# Fitting a helical minibinder to a DUF1858 domain

A protein surface rich in prolines, alanines and aromatic rings poses a problem of fit. Its nonpolar groups offer little to pair with, so a binder must cover them by shape while satisfying the polar groups scattered among them. The target here was such a surface on a DUF1858 domain-containing protein from Rhodobacterales, and the binder was a 79-residue helical miniprotein.

Target sequence: MTMTLEDPDLTLNELFRRWPPTAQLFLDRRMHCFACPISPFHTVADACLEYKTDETEFRRALRAAAAQAD

Starting binder: SMIEIMKEALVINFNILLKIAGKNKKLVVEFFKEELEIQKKLLADPKASKSERREHREMIKAIKELISAGEEVVAAEAQ

Modelled complex:
Amino acid sequence: MTMTLEDPDLTLNELFRRWPPTAQLFLDRRMHCFACPISPFHTVADACLEYKTDETEFRRALRAAAAQAD
Amino acid sequence: SMIEIMKEALVINFNILLKIAGKNKKLVVEFFKEELEIQKKLLADPKASKSERREHREMIKAIKELISAGEEVVAAEAQ
Repeated sequence: MTMTLEDPDLTLNELFRRWPPTAQLFLDRRMHCFACPISPFHTVADACLEYKTDETEFRRALRAAAAQAD
Repeated sequence: SMIEIMKEALVINFNILLKIAGKNKKLVVEFFKEELEIQKKLLADPKASKSERREHREMIKAIKELISAGEEVVAAEAQ
């Protein structure tokens, strides 16, 4: 099965591996979870909760960044 | 094992971030230095078990290697 950018179980590790430009969004927003050892277990929703970010807005930004990987 | 999964993830994430950061590679190195300090604090915690301290030492070694590699890249590009 192919995981999509919208998959609620998609981990940050898999997100960065599959759509590398999305890591830039985390870097730009100073979101440290990309450097954290738990990134294989951390999801997009978890990151939004930890950094008090609006998940809907953040997923819109992720979709824009992922489109640049093409 | 869990520790090997986490070490692999750090290496992968570090390499991805260095590729995309462009001129901001110093920022990537700084974030991993912050993670290094977190691991050092975890290692120093007197409540940490023997196995937890061993894992923290392994993580510290892995992060130090990544930081060193990143600083070499940054230095080479600064010329």

All structures, and all judgments of whether binding rose, fell or held, were computed rather than measured.

In the starting model, the binder's first helix ran from target P40 and F41 to target A23 and Q24, with binder N13 hydrogen-bonding to target S39 and the backbone of target F34. The second helix covered target L27, H32, F34 and A35. Substitutions below always refer to the binder.

## Round 1: L10M + F31M

All told, L10M + F31M was predicted to bind about as well as the starting design, which remained the running best. In the first helix, M10 kept leucine's contact with target P37 but lost target A35. In the second, M31 still met target R30, H32 and F34 but not target L27. Flexible, nonpolar methionine apparently made an adequate replacement.

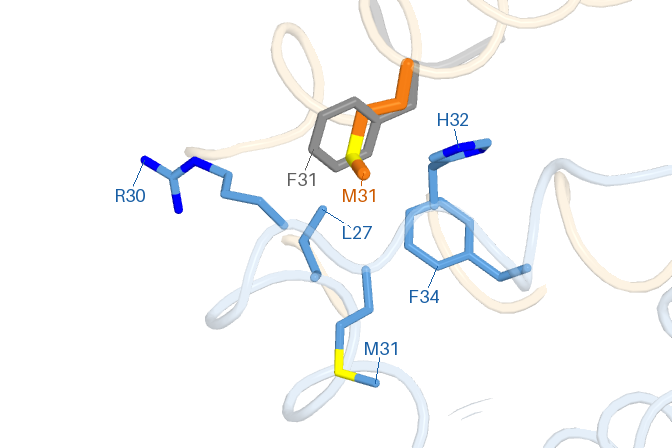
F31M beside target L27, R30, H32 and F34, with the old side chain gray, the new one orange and target residues blue. In every panel, a dashed line is a polar contact in that particular model; the text follows the consensus of the predictions, so the two can differ.

## Round 2: I12N + F32W

Compared with the running best, I12N + F32W left computed binding roughly level and was not kept. Binder I12 had only grazed target N13 and R17, so asparagine had little to lose. Tryptophan covered target F34 and A35 as phenylalanine had, suggesting that position 32 had room for a larger aromatic group.

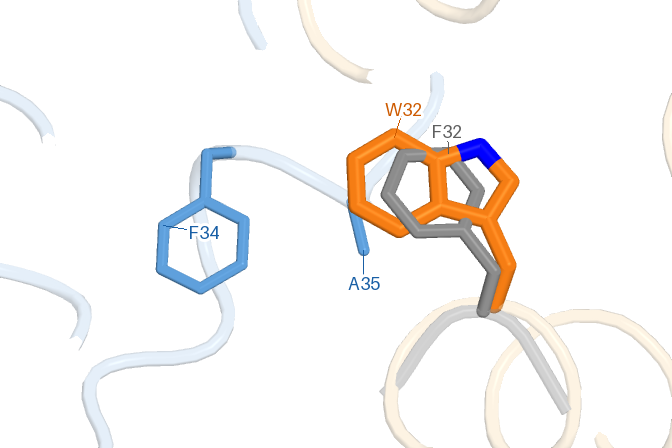
F32W beside target F34 and A35.

## Round 3: L17Y + V28F

Modeling L17Y + V28F indicated impaired binding, and the pair was set aside. Binder L17 had rested on target A23 and F34, and binder V28 on target L27. The variant could not be placed reliably, so its contacts were unknown. Two added rings may have crowded this patch.

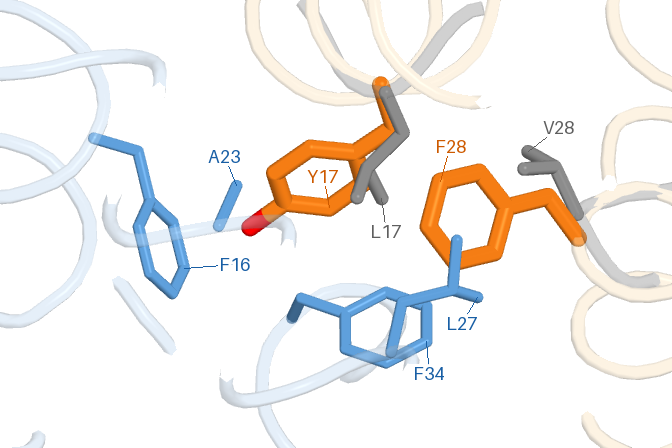
L17Y + V28F laid onto the earlier design's pose, near target F16, A23, L27 and F34.

## Round 4: E34K + E35L

The E34K + E35L variant fell short of the running best in predicted binding and had no dependable docked structure. In the second helix, E34 had hydrogen-bonded to target H32, while E35 lay along target A35, C36 and P37. Lysine cannot accept a hydrogen bond as glutamate can, and leucine removed a second negative charge. Either change could have been responsible.

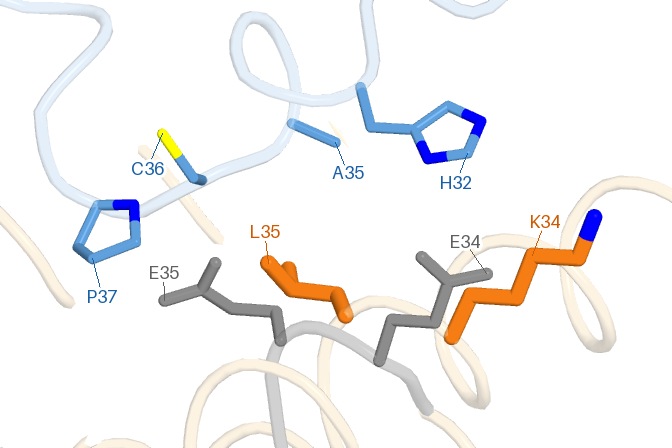
E34K + E35L near target H32, A35, C36 and P37.

## Round 5: A9I + V28T

With A9I + V28T came a predicted weakening of binding, and the running best stood. Binder A9 had sat against target P40, where a branched side chain might not fit. Threonine retained valine's shape but brought a hydroxyl to the position facing nonpolar target L27. With the binding geometry uncertain, both explanations remained conjecture.

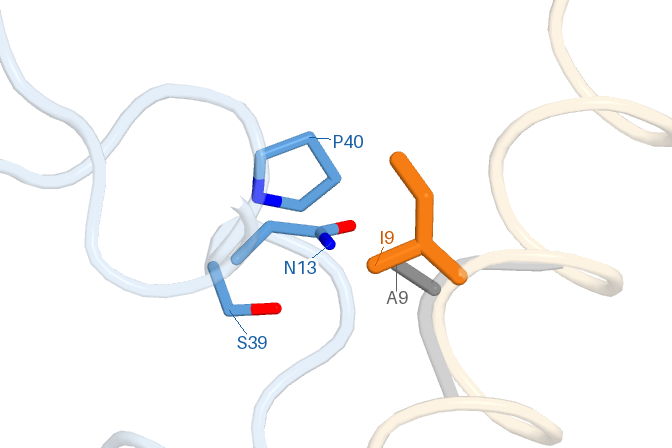
A9I laid onto the earlier design's pose, near target N13, S39 and P40.

## Round 6: E34H + E35F

The E34H + E35F variant was expected to associate less readily than the running best and was discarded. Rings replaced the glutamates that had met target H32 and target A35 to P37, and no reliable arrangement emerged. Together with round 4, this suggested that at least one glutamate supplied something, perhaps charge or flexibility, that the replacements lacked.

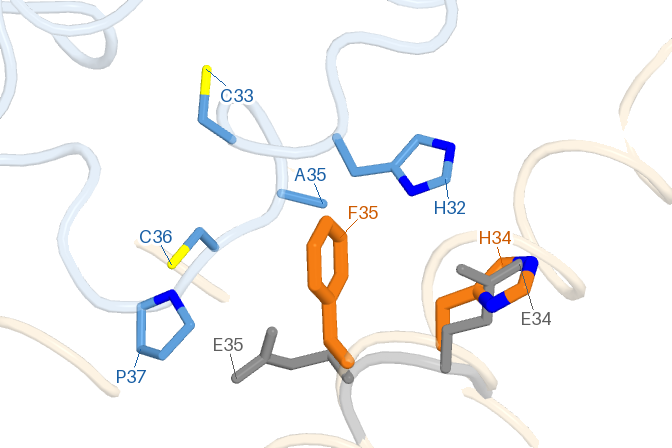
E34H + E35F near target H32, C33, A35, C36 and P37.

## Round 7: N24E + F31I

Overall, N24E + F31I was predicted to bind more strongly and became the running best. Binder N24, in the loop between the first two helices, had made no lasting contact. Glutamate reached target Q24 and formed a hydrogen bond, despite the like charge of nearby target D28. The smaller I31 kept target H32 and F34 while giving up target L27 and R30.

Elsewhere, binder N13 gained packing against target F34, the backbone of binder A9 hydrogen-bonded to target N13, and binder I16 reached target R17, although binder M6 left target F41. The first helix may have settled more closely, but neither substitution could be credited alone.

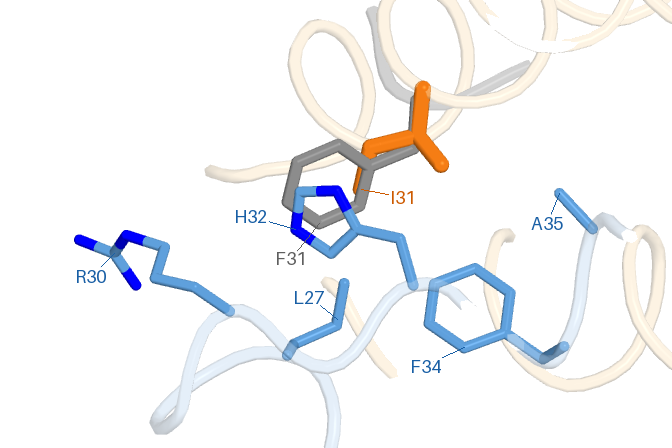
F31I beside target L27, R30, H32, F34 and A35.

## Round 8: I31F + E35D

Set against the running best, I31F + E35D lowered computed binding and was not kept. Phenylalanine recovered target L27 and R30, while aspartate, one methylene shorter than glutamate, barely reached target A35 to P37. Binder A9 and N13 lost their hydrogen bonds to target N13, and binder N13 lost its packing on target F34. Broader contact at position 31 thus did not ensure a better interface, although the shortened acid might also explain the decline.

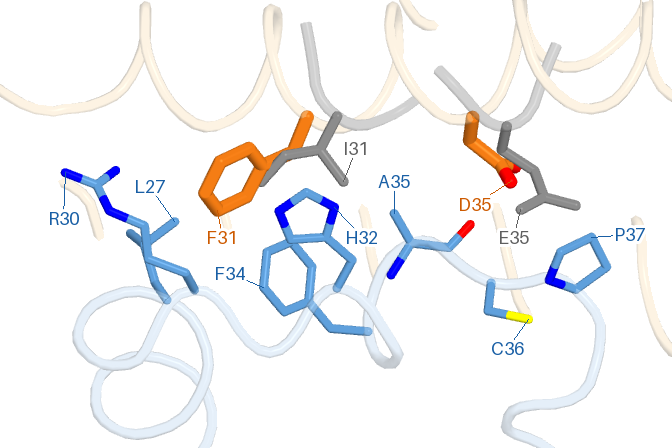
I31F + E35D near target L27, R30, H32, F34, A35, C36 and P37.

## Round 9: N13K + F32N

In the model, N13K + F32N appeared to impair binding severely, leaving no trustworthy complex, and was rejected. Binder N13 had hydrogen-bonded to target N13, S39 and the F34 backbone. Its compact amide could both donate and accept, whereas lysine is long, charged and only donates. Asparagine at 32 also removed the ring covering target F34 and A35.

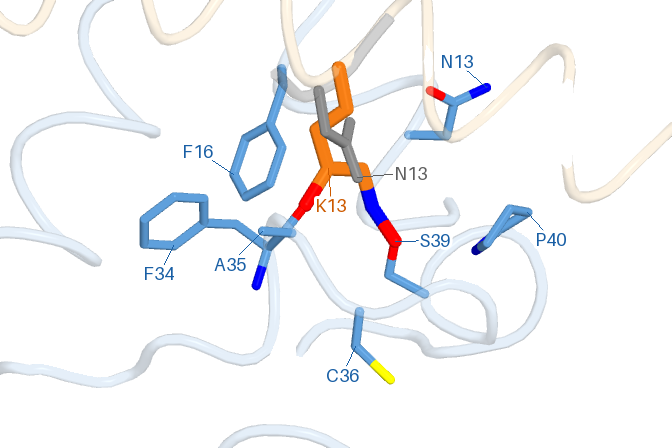
N13K near target N13, F16, F34, S39 and P40.

## Round 10: L10Y + L17K

Predicted binding for L10Y + L17K fell far below that of the running best, which stayed in place. The two leucines had covered target A35 and P37, and target A23 and F34, respectively. The variant's position was unresolved, but tyrosine may have been too bulky, and lysine would have brought a charge onto a nonpolar patch.

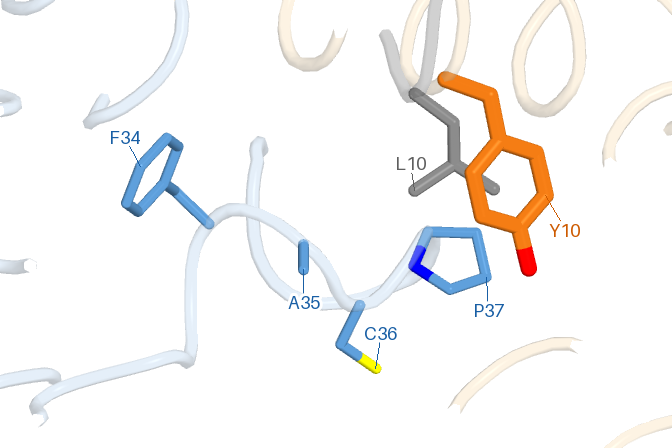
L10Y near target F34, A35, C36 and P37.

## Round 11: L17V + I20V

The substitutions L17V + I20V brought a predicted enhancement of binding and were carried forward. Each shortened a first-helix side chain by one carbon. Binder V17 kept target F34 and exchanged target A23 for F16, while binder V20 added target P20 to its contacts with target A23 and Q24. Smaller groups may have let the helix nestle closer. The gain came even though binder E24 lost its hydrogen bond to target Q24.

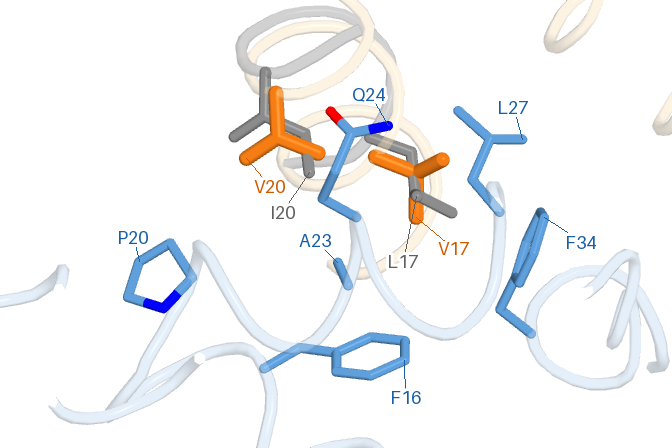
L17V + I20V near target F16, P20, A23, Q24, L27 and F34.

## Round 12: V28I

On balance, V28I was predicted to bind more strongly and became the running best. As a lone substitution, it could take the credit. Isoleucine met target L27 just as valine had, and binder V17 lost target F16, so the contacts did not readily explain the gain. One extra carbon may have filled the space better without the bulk of phenylalanine or the polarity of threonine.

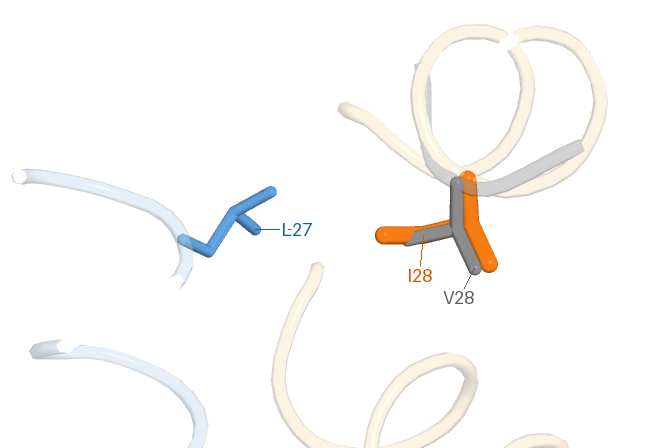
V28I beside target L27.

## Round 13: F14L + A69K

Relative to the running best, F14L + A69K raised computed binding and was adopted. Neither position, in the first and third helices, held a steady target contact before or after. Binder E24 regained its hydrogen bond to target Q24 and packed against target L27, while binder V20 lost target A23. Any benefit was presumably indirect, perhaps through the packing of the binder itself.

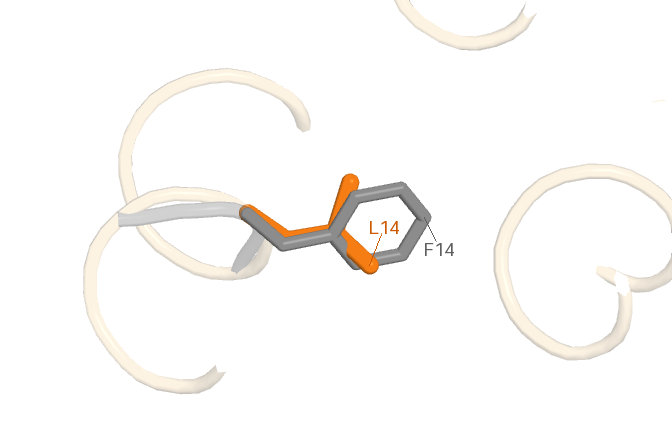
F14L, with no target residue close enough to be drawn.

## Round 14: F32I

When F32I was modeled, binding appeared greatly impaired, and phenylalanine was retained. Isoleucine lost target F34 and only brushed target A35. Binder N13 also lost its hydrogen bond to the backbone of target F34. Nonpolar character alone was therefore insufficient. Since tryptophan had been tolerated, a broad aromatic face probably both covered this patch and supported the neighboring hydrogen bond.

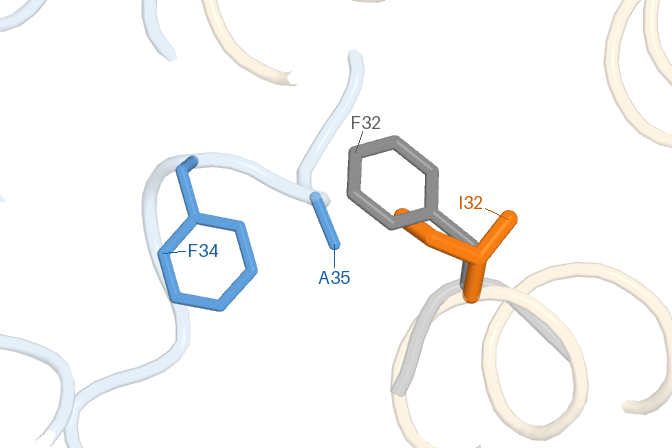
F32I near target F34 and A35.

## Round 15: L10V + E24K

The L10V + E24K variant trailed the running best by a wide margin in predicted binding and was dropped. Lysine turned the like-charge encounter with target D28 into a salt bridge and kept target L27, but gave up the hydrogen bond to target Q24. Valine reached only target P37, where leucine had also covered target A35 and C36. The salt bridge evidently could not offset the losses, though their separate costs were unknown.

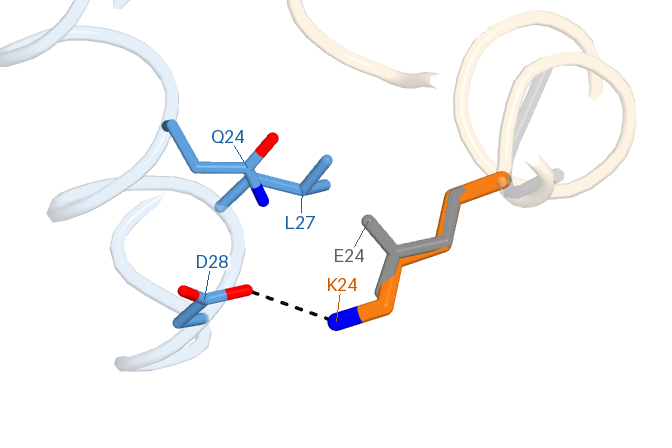
E24K beside target Q24, L27 and D28.

## Round 16: A21S

The A21S variant was expected to associate about as readily as the running best and was not adopted. At this loop position, alanine and serine alike only skimmed target Q24 and L27. The added hydroxyl found no hydrogen-bond partner on the target, and a new contact between binder V17 and target A23 made no clear difference.

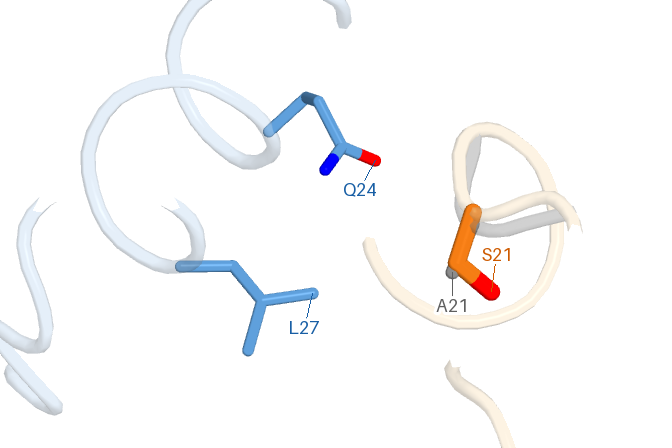
A21S near target Q24 and L27.

## The resulting design

The best design was that of round 13, carrying F14L + L17V + I20V + N24E + V28I + F31I + A69K. Its predicted binding was far better than that of the start, and its interface was modeled with confidence.

Final binder: SMIEIMKEALVINLNIVLKVAGKEKKLIVEIFKEELEIQKKLLADPKASKSERREHREMIKAIKELISKGEEVVAAEAQ

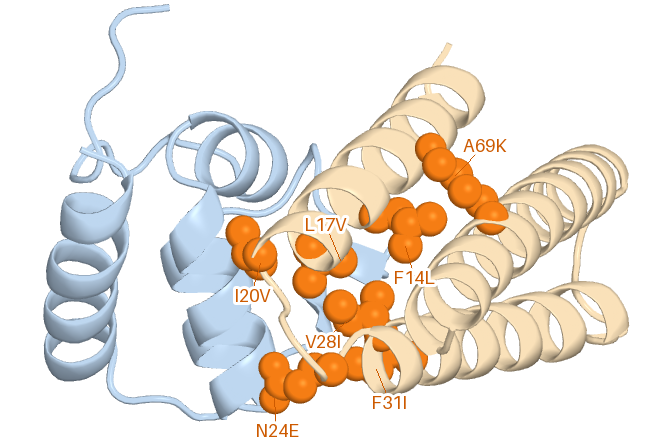
The final complex, with the target pale blue, the binder pale orange and side chains that differ from the start shown as orange spheres.

## What this target wants from a binder

The predictions favored an aromatic residue at binder position 32, over target F34 and A35, beside an asparagine at 13 bonded to target S39 and the F34 backbone. Around these, they favored closely sized aliphatic groups: leucine at 10 against target A35 to P37, valines at 17 and 20 against target F34 and P20, isoleucine at 28 against target L27, and isoleucine at 31 against target H32 and F34. Binder M2, I5 and M6 covered target P37, P40 and F41 but were never varied. Glutamates at 24, 34 and 35 were also retained, the first bonding to target Q24.

The clearest change to avoid was replacing the ring at 32 with a smaller aliphatic group. Evidence from paired substitutions also argued against added bulk at 9, aromatic rings at 10, 17 or 28, lysine at 13 or 17, replacing both glutamates at 34 and 35, and shortening residue 10 while reversing the charge at 24.